The site on this nitroreductase poses a mixed chemical problem: its aromatic and aliphatic side chains lie among charged residues and exposed backbone groups. A binder has to cover the greasy surface without leaving polar groups short of hydrogen-bond partners. All structures and effects described here are computed, not measured.

Target sequence: MAEQKNDEFIEPSPEEIVLFTKEHVSQMEQSDGDDVWLLAGMDHVLVHTVGRKSGRMHKVALPFWADENGHRVVVGSFAGAAKHPSWFVNLSDRRANPQLLVRVQHATYWSVPEILEGDEYTKTWSALTADRAYYANYQTRTDRQIPLIRLPETSVIASRG

Starting design, a 63-residue minibinder: MFEELKKFMRKFFFGKKGNPKLKKIVKRRFKSFEKNFEFFEGMTPDEMFAFFLDQFNGSAPYD

Folding the sequences together gives this model.
């Protein structure tokens, strides 16, 4: 077994995360190209959340996985970090985030996020890790259960103003 | 081991003109990856890139 210290990478600082995310989101907002929206062999979504404390809009770029029915799932893995990613904590606050504005490469839609639990979680986790084994590795690095969040298309965006 | 990944990352984040701070961040990450190369054994470049991205997808200072 590798040294415990070698299994835990130096985490980026909050400032580094903000800078990186800002650049990633900026590229997604400026282009519909595959070179921006299909990274690491994975399609991506741009998710907007409202900060549960500040009320401010936050944007995050996330890879998604399509389940057997073609529904998009995002994974709160954070590379196996001990704490949940902030975007998951924000979207879990249903008062602040009753639905999410989600952009995919060629469309924008509203989504009421579905945090998977019980048998649905187990089935989805099994299929996810069979397809993308590294998520199982991330789970071994943390005591928290890595959340799975389905982002169904609840309604098509109509820019009605 | 990481040369293809480095080329891929440079293309994505540095284009014609890159943010100097972002270049530093990426270089720092690759040094960490090289120190922990055993974690990446058996991974494709895409899988390594997925891990890189996932380190940044999480704890942005949202409230």
């Amino acid at each position: 077994m590798a040294e415990q210290k070698n299994d835990e990478f130096i985490e980026p600082s909050p400032e580094e995360i903000v800078l990186f995310t800002k650049e990633h989101v900026s590229q997604m907002e400026q282009s519909d190209g595959d070179d921006v929206w299909l990274l690491a062999g994975m399609d991506h979504v741009l998710v907007h959340t409202v900060g549960r404390k500040s009320g401010r809009m936050h944007k995050v770029a996330l890879p998604f996985w399509a389940d057997e029915n073609g529904h998009r799932v995002v994974v709160g893995s954070f590379a196996g970090a001990a704490k949940h990613p902030s975007w998951f904590v924000n979207l879990s606050d249903r008062r602040a985030n009753p639905q999410l504005l989600v952009r995919v490469q060629h469309a924008t839609y509203w989504s009421v996020p579905e945090i998977l639990e019980g048998d649905e979680y187990t089935k989805t986790w099994s299929a996810l890790t069979a397809d993308r084994a590294y998520y199982a590795n991330y789970q071994t690095r943390t005591d928290r259960q890595i959340p799975l969040i389905r982002l169904p298309e609840t309604s098509v965006i109509a820019s009605r103003g | 081991m990481f040369e293809e990944l480095k080329k891929f990352m440079r293309k994505f984040f540095f284009g014609k003109k890159g943010n100097p701070k972002l270049k530093k961040i990426v270089k720092r990450r690759f040094k960490s990856f090289e120190k922990n190369f055993e974690f990446f054994e058996g991974m494709t470049p895409d899988e390594m890139f997925a891990f890189f991205l996932d380190q940044f997808n999480g704890s942005a200072p949202y409230d």

Each step edits the parent sequence, the best design so far, and is compared with it; edits carry forward only where stated. Edited residues belong to the binder, and the residues they touch to the target.

## Step 1: Leu22Phe

Leu22, in the binder's second helix, rests against target Glu23. With phenylalanine here, predicted affinity is lower. The ring contacts Leu19 and Phe20 instead, while binder Leu53 loses Phe20, suggesting that the extra bulk disturbs nearby packing.

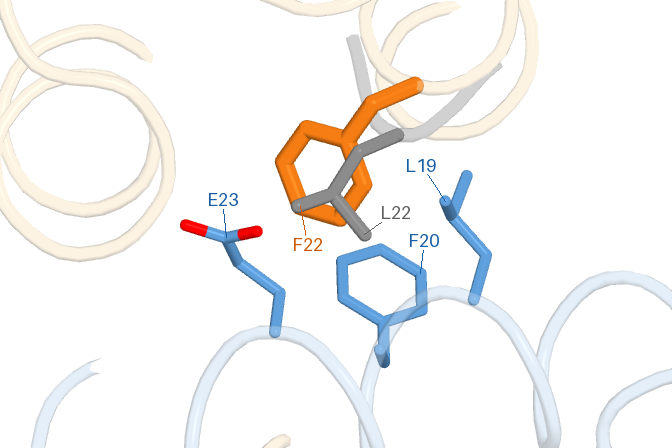
Leu22Phe beside target Leu19, Phe20 and Glu23, with the old side chain gray, the new one orange and target residues blue. Throughout, dashed lines are the polar contacts of just the one model drawn; the text counts only contacts that most of the models share.

## Step 2: Phe52Asn, Asp63Trp

Phe52, in the third helix, lies on target Phe20, and the terminal Asp63 hydrogen-bonds to Ser54 and His58. The pair is predicted to be severely damaging. No reliable binding arrangement emerges; losing both a ring contact and terminal hydrogen bonds may be responsible.

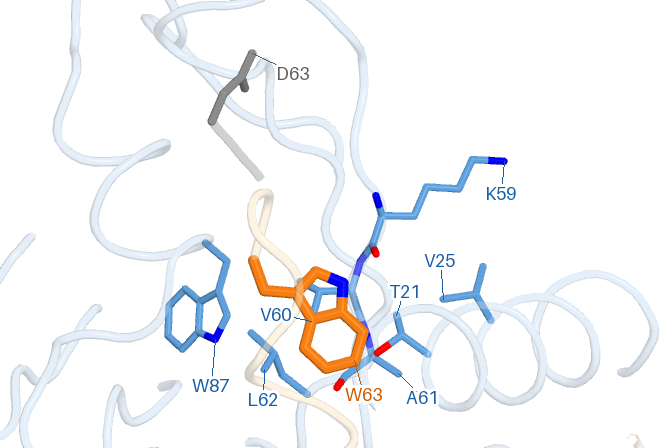
Asp63Trp laid onto the earlier pose, near target Lys59, Val60 and Trp87.

## Step 3: Phe49Tyr

Phe49, in the third helix, covers target Leu39 and Ala40. Predicted affinity is essentially unchanged, and the parent sequence stays. Tyrosine keeps only Ala40, and its hydroxyl finds no evident partner.

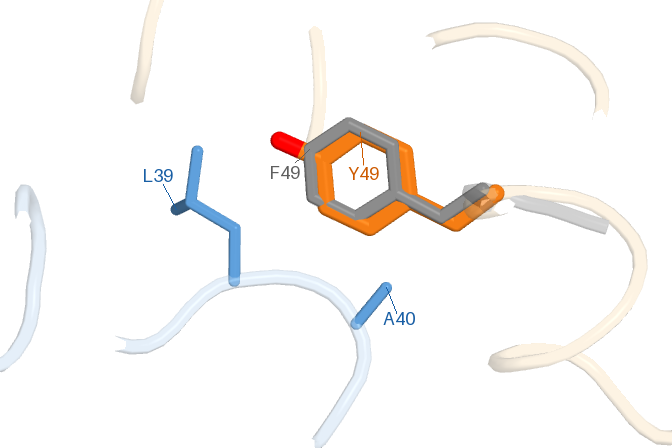
Phe49Tyr with target Leu39 and Ala40.

## Step 4: Asp54Leu, Asp63Glu

Asp54, in the third helix, hydrogen-bonds to target Ser77 and the backbone of Phe78 and Ala79; Asp63 holds Ser54 and His58. The modelled interface deteriorates. The binder shifts, Leu54 meets Leu39, and Glu63 forms salt bridges with Arg52 and Lys53. These apparently cannot replace the aspartates' hydrogen bonds.

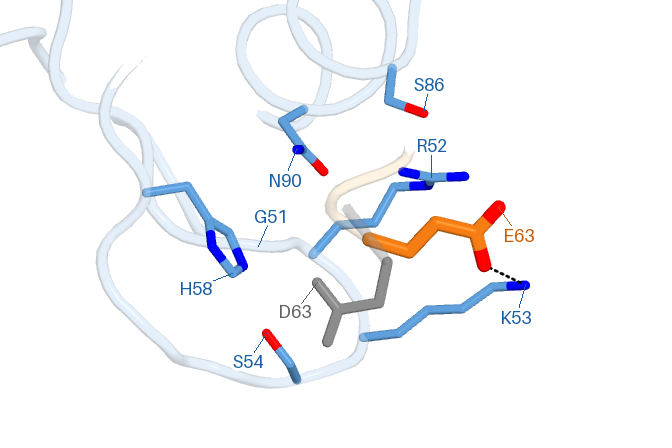
Asp63Glu near target Arg52, Lys53, Ser54 and His58.

## Step 5: Phe56Asp, Gly58Phe

Late in the third helix, Phe56 sits among target Pro12, Glu16, Ile17 and Phe20, and Gly58 bonds backbone to backbone with Ser86. The calculation strongly disfavors these edits. It finds no convincing complex, plausibly because a charge enters a greasy patch and a ring crowds a close backbone approach.

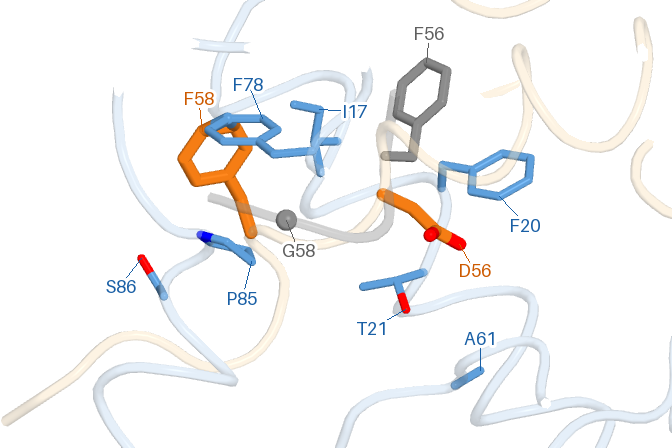
Phe56Asp and Gly58Phe with target Ile17, Phe20, Phe78 and Ser86.

## Step 6: Asp54Tyr, Phe56Val, Pro61Gly

Asp54 grips the target's Ser77 loop, Phe56 covers the Pro12 and Phe20 patch, and Pro61, in the binder's tail, grazes His58. Predicted affinity is far lower. The binder's placement becomes uncertain, so the cause is unclear, though tyrosine is a poor mimic of a compact carboxylate.

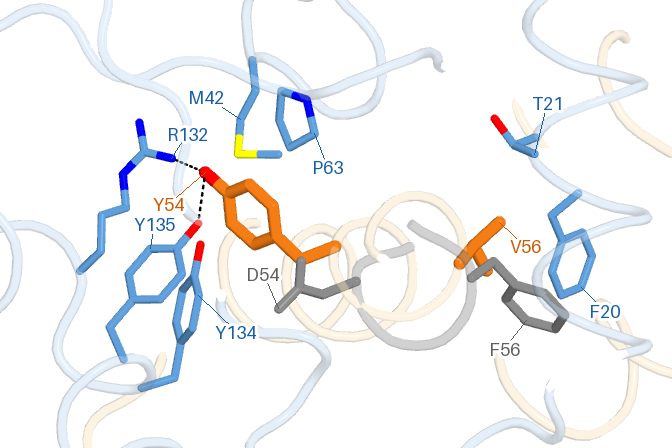
Asp54Tyr and Phe56Val near target Phe20, Met42 and Tyr134.

## Step 7: Phe13Tyr

Phe13, in the first helix, touches target Phe20. This edit is predicted to boost binding and joins the parent sequence. Tyrosine keeps Phe20 and reaches Glu23, while binder Ile25 and Val26 also settle onto Phe20. A ring with a polar tip probably suits this boundary between greasy and charged surface.

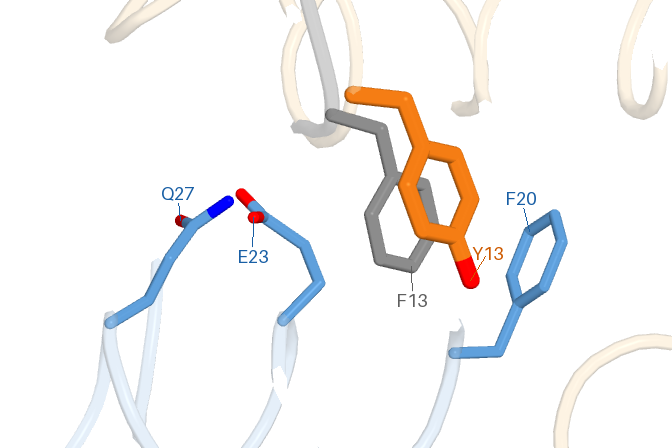
Phe13Tyr with target Phe20, Glu23 and Gln27.

## Step 8: Tyr13Gly, Glu47Ile, Gly58Val

Tyr13 spans target Phe20 and Glu23, Glu47 in the third helix leans on Tyr134, and Gly58 now only brushes Ile17, Phe78, Pro85 and Ser86. Together the edits are predicted to diminish binding sharply. No trustworthy pose remains. Removing the ring at 13 or crowding position 58 could each contribute.

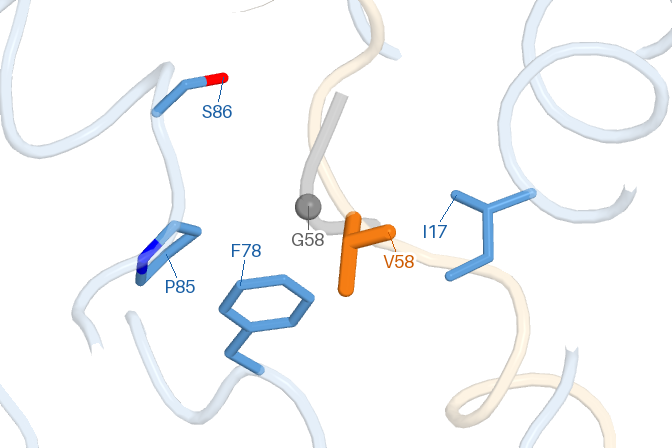
Gly58Val among target Ile17, Phe78, Pro85 and Ser86.

## Step 9: Gln55Trp, Asn57Ile, Asp63Gln

In the third helix, Gln55 hydrogen-bonds to the backbone of target Ile10, and Asn57 bonds through its own backbone to Trp87. Asp63 holds Ser54 and His58. The modelled interface deteriorates badly. Trp55 contacts Phe9 and Ala79, Ile57 makes only glancing contact, and Gln63 moves toward Arg52 and Lys53. The new contacts seemingly fail to repay the lost hydrogen bonds.

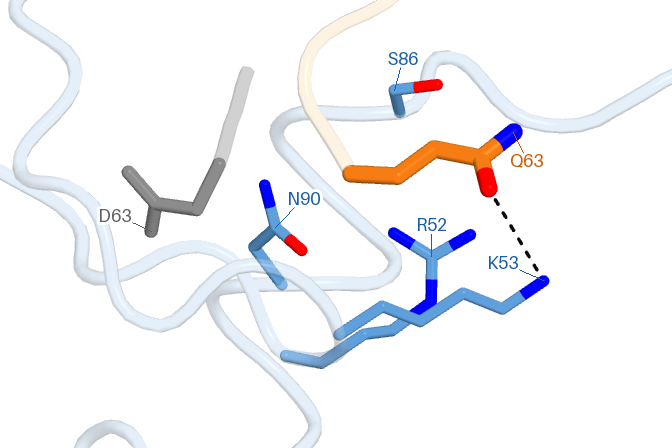
Asp63Gln near target Arg52 and Lys53, with the old binder laid onto the new pose.

## Step 10: Ile25Val, Phe39Arg, Gln55Asp

Ile25, in the second helix, contacts target Glu16 and Phe20, Phe39 lies against Arg141, and Gln55 bonds to the Ile10 backbone. Predicted affinity is much lower. Val25 loses Phe20, Asp55 loses the hydrogen bond, and Arg39 puts a positive charge beside Arg141, where repulsion is likely.

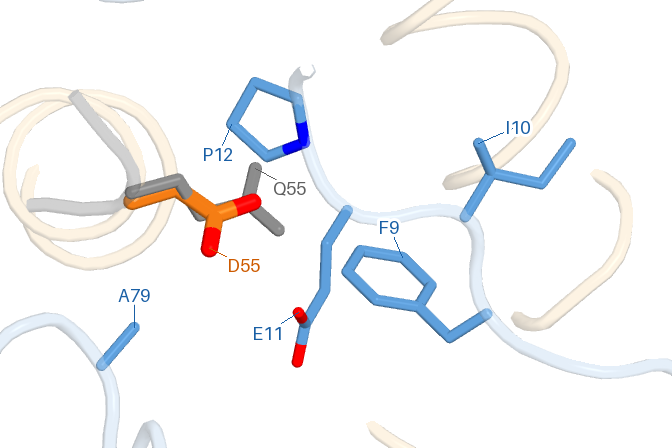
Gln55Asp with target Ile10, Pro12 and Ala79.

## Step 11: Tyr13Phe, Lys17Ile, Phe33Met

Tyr13 contacts target Phe20 and Glu23, Lys17 in the following loop hydrogen-bonds to Gln30, and Phe33 in the second helix touches Phe9. This combination is disfavored by the calculation. Phe13 gives up Glu23, Ile17 meets it without a hydrogen bond, and Met33 has no stable partner. Undoing step 7 probably accounts for part of the decline.

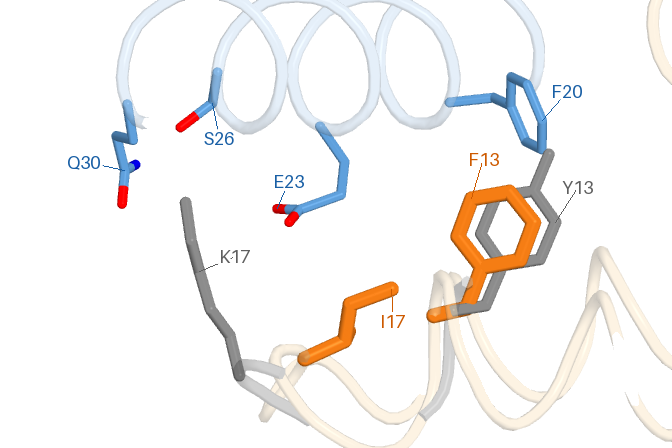
Lys17Ile and Tyr13Phe near target Phe20, Glu23 and Gln30.

## Step 12: Phe56Val

Phe56 fills the space between target Pro12, Glu16, Ile17 and Phe20. Valine here is predicted to diminish binding. It reaches only Phe20, and neighboring binder Asn57 loses its bond to Trp87. In this setting the smaller side chain seems to underfill the patch.

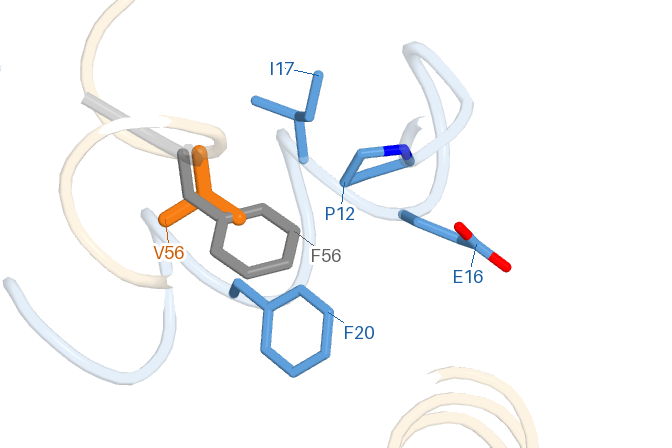
Phe56Val with target Pro12, Glu16, Ile17 and Phe20.

## Step 13: Ser32Gln, Phe52His, Pro61Gly

Ser32, in the second helix, hardly reaches target Phe9; Phe52 rests on Phe20; Pro61 skims His58 and Ser86. The modelled interface improves, and all three edits carry forward. Gln32 contacts Ile10, His52 keeps Phe20, and the Gly61 backbone hydrogen-bonds to Asn90. Greater reach and a more flexible tail may both help, although Pro61Gly did not rescue step 6.

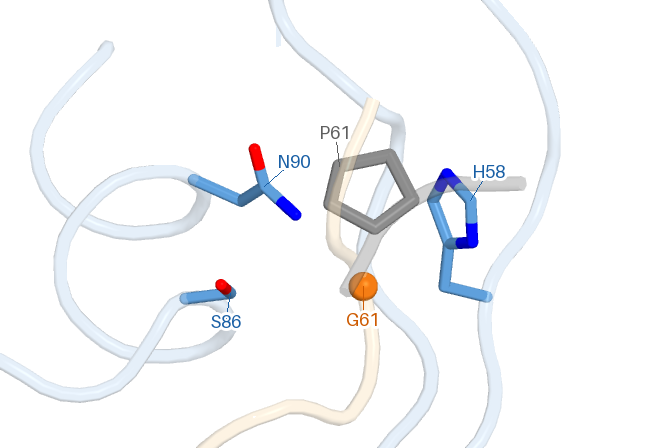
Pro61Gly near target His58, Ser86 and Asn90.

## Step 14: Asp46Arg, Phe56Val, Ser59Ala

Along the third helix, Asp46 touches target Ala40, Phe56 covers the Pro12 and Phe20 patch, and Ser59 meets Ile17. Predicted affinity is higher, and this becomes the parent sequence. Arg46 keeps Ala40, Val56 contacts Pro12, Phe20 and Thr21, and Ala59 adds Phe78. Valine alone was disfavored in step 12, so either its changed surroundings suit it better or the other edits outweigh its cost.

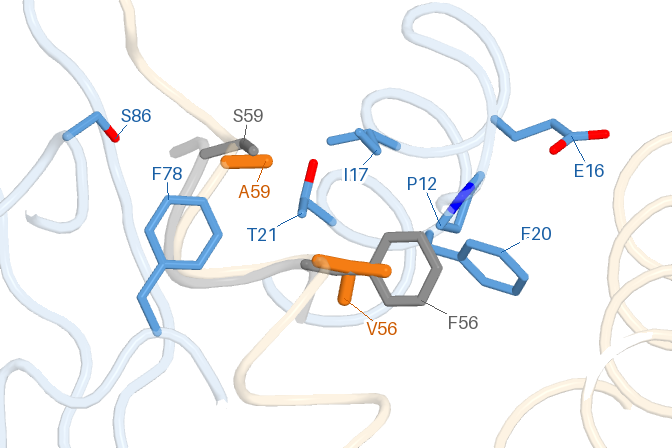
Phe56Val and Ser59Ala with target Pro12, Ile17, Phe20, Thr21 and Phe78.

## Step 15: Phe12Tyr, Ile25Arg, Leu53Tyr

Phe12, in the first helix, contacts target His24, Gln27 and Leu39; Ile25 covers Glu16, Leu19 and Phe20; Leu53 touches His24 and Leu39. The set is predicted to be highly damaging. Arg25 gains a salt bridge to Glu15, and Tyr53 hydrogen-bonds to His24 and the Ala61 backbone. However, Tyr12 keeps only Leu39, and binder Gly58 and Ala60 lose their bonds to Ser86, suggesting that the added bulk unseats the helix end.

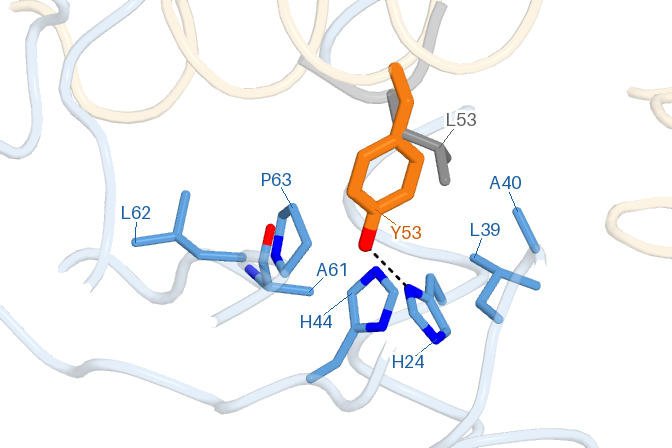
Leu53Tyr among target His24, Leu39, His44 and Ala61.

## Step 16: Gln55Phe, Asn57His

Gln55 now touches only target Glu11, and Asn57 hydrogen-bonds to the Ala61 backbone. The pair is favored by the calculation and enters the parent sequence. Phe55 extends to Pro12, Phe78 and Ala79, while His57 nestles against Thr21, Val60 and Ala61 and hydrogen-bonds to His24. Binder Lys17 also gains a salt bridge to Asp35. Both rings appear to fill available space, one nonpolar and the other partly polar.

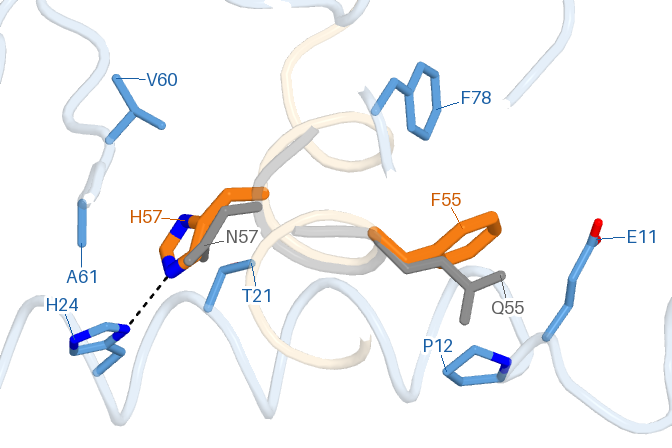
Asn57His and Gln55Phe with target Pro12, Thr21, His24 and Phe78.

## Step 17: Ile25Val, Ala59Phe

Ile25 lies across target Glu16, Leu19 and Phe20, and Ala59 fits against Ile17 and Phe78. Predicted affinity is lower. Val25 loses Leu19, Phe59 finds no new partner, and binder Lys17 parts from Asp35. Position 25 may need the longer chain, and position 59 may lack room for a ring.

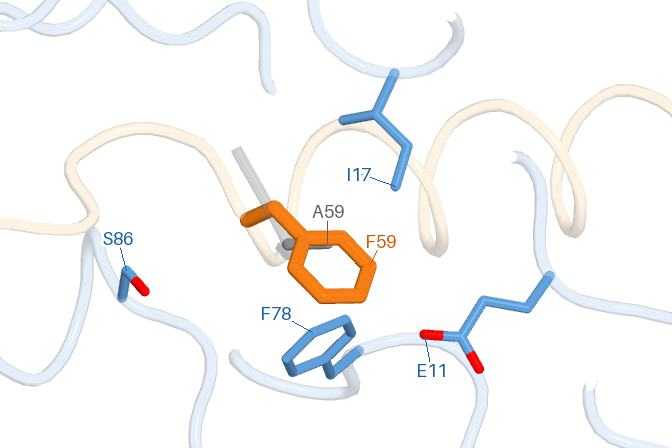
Ala59Phe beside target Ile17 and Phe78.

## Step 18: Phe51Trp, Asp54Arg, Tyr62Trp

Phe51 contacts target Ala79 and Tyr138, Asp54 grips the Ser77 loop, and Tyr62 in the tail lies along Phe78, Lys83, Pro85 and Ser86, bonding to the His84 backbone. The calculation heavily disfavors the trio. Trp51 adds Ile10, but Arg54 turns away to bond with Tyr134 and Tyr138, and Trp62 loses the His84 bond. Abandoning those loop hydrogen bonds is a likely cost.

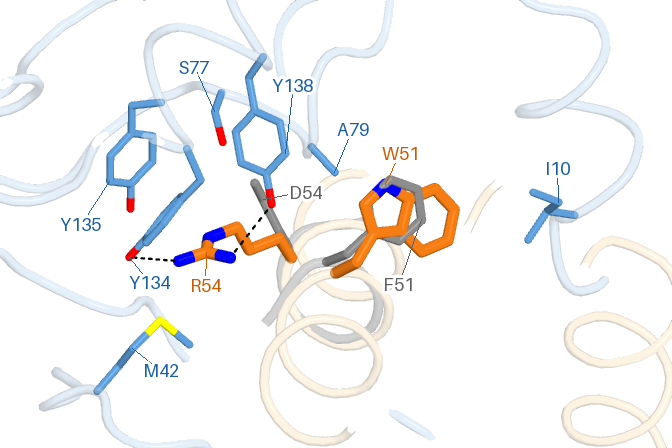
Asp54Arg and Phe51Trp near target Ser77, Ala79, Tyr134 and Tyr138.

## Step 19: Phe12Tyr, Asp54Glu, Asp63Met

Phe12 sits on target His24, Gln27 and Leu39, Asp54 bonds to the Ser77 loop, and Asp63 bonds to His58. The modelled interface deteriorates greatly. Tyr12 preserves its contacts, but Glu54 retains only Ser77, and Met63 scarcely engages the target. Glutamate keeps the charge yet is probably too long to meet the Phe78 and Ala79 backbone.

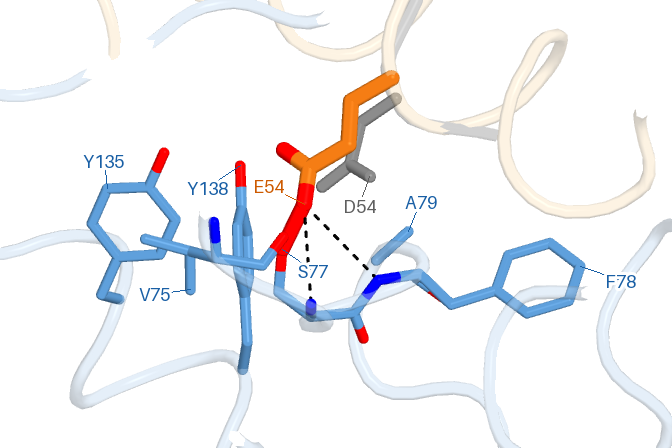
Asp54Glu with target Ser77, Phe78 and Ala79.

## What the target asks of a binder

The best design comes from step 16, combining its edits with those of steps 7, 13 and 14. Its predicted affinity is far higher than the starting design's.

Final sequence: MFEELKKFMRKFYFGKKGNPKLKKIVKRRFKQFEKNFEFFEGMTPREMFAFHLDFVHGAAGYD

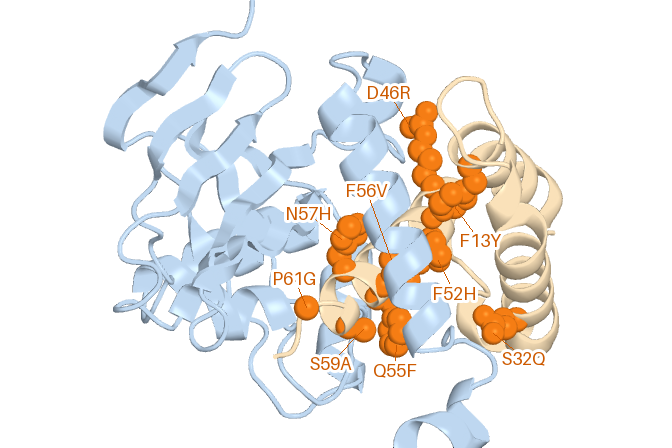
The final complex, with the target pale blue, the binder pale orange and side chains that differ from the start as orange spheres.

The predictions favor a mostly nonpolar cover over target Phe20, supplied by binder Tyr13, Ile25, Val26, His52 and Val56, with Phe12 and Leu53 against target His24 and Leu39. They favor a greasy ring at binder position 55, toward target Pro12 and Phe78, and a hydrogen-bonding ring at 57, toward target His24.

The favored polar anchors are binder Asp54 on the target's Ser77 to Ala79 loop, Tyr62 on the His84 backbone and Asp63 on His58. Small residues at binder positions 58, 59 and 61 appear to let the backbone approach target Ser86 and Asn90.

The calculations argue against replacing either anchoring aspartate, shortening binder Ile25, adding bulk at 22, 53, 58 or 59, or placing a positive charge beside target Arg141. Most of these lessons come from grouped edits, so individual contributions remain inferences.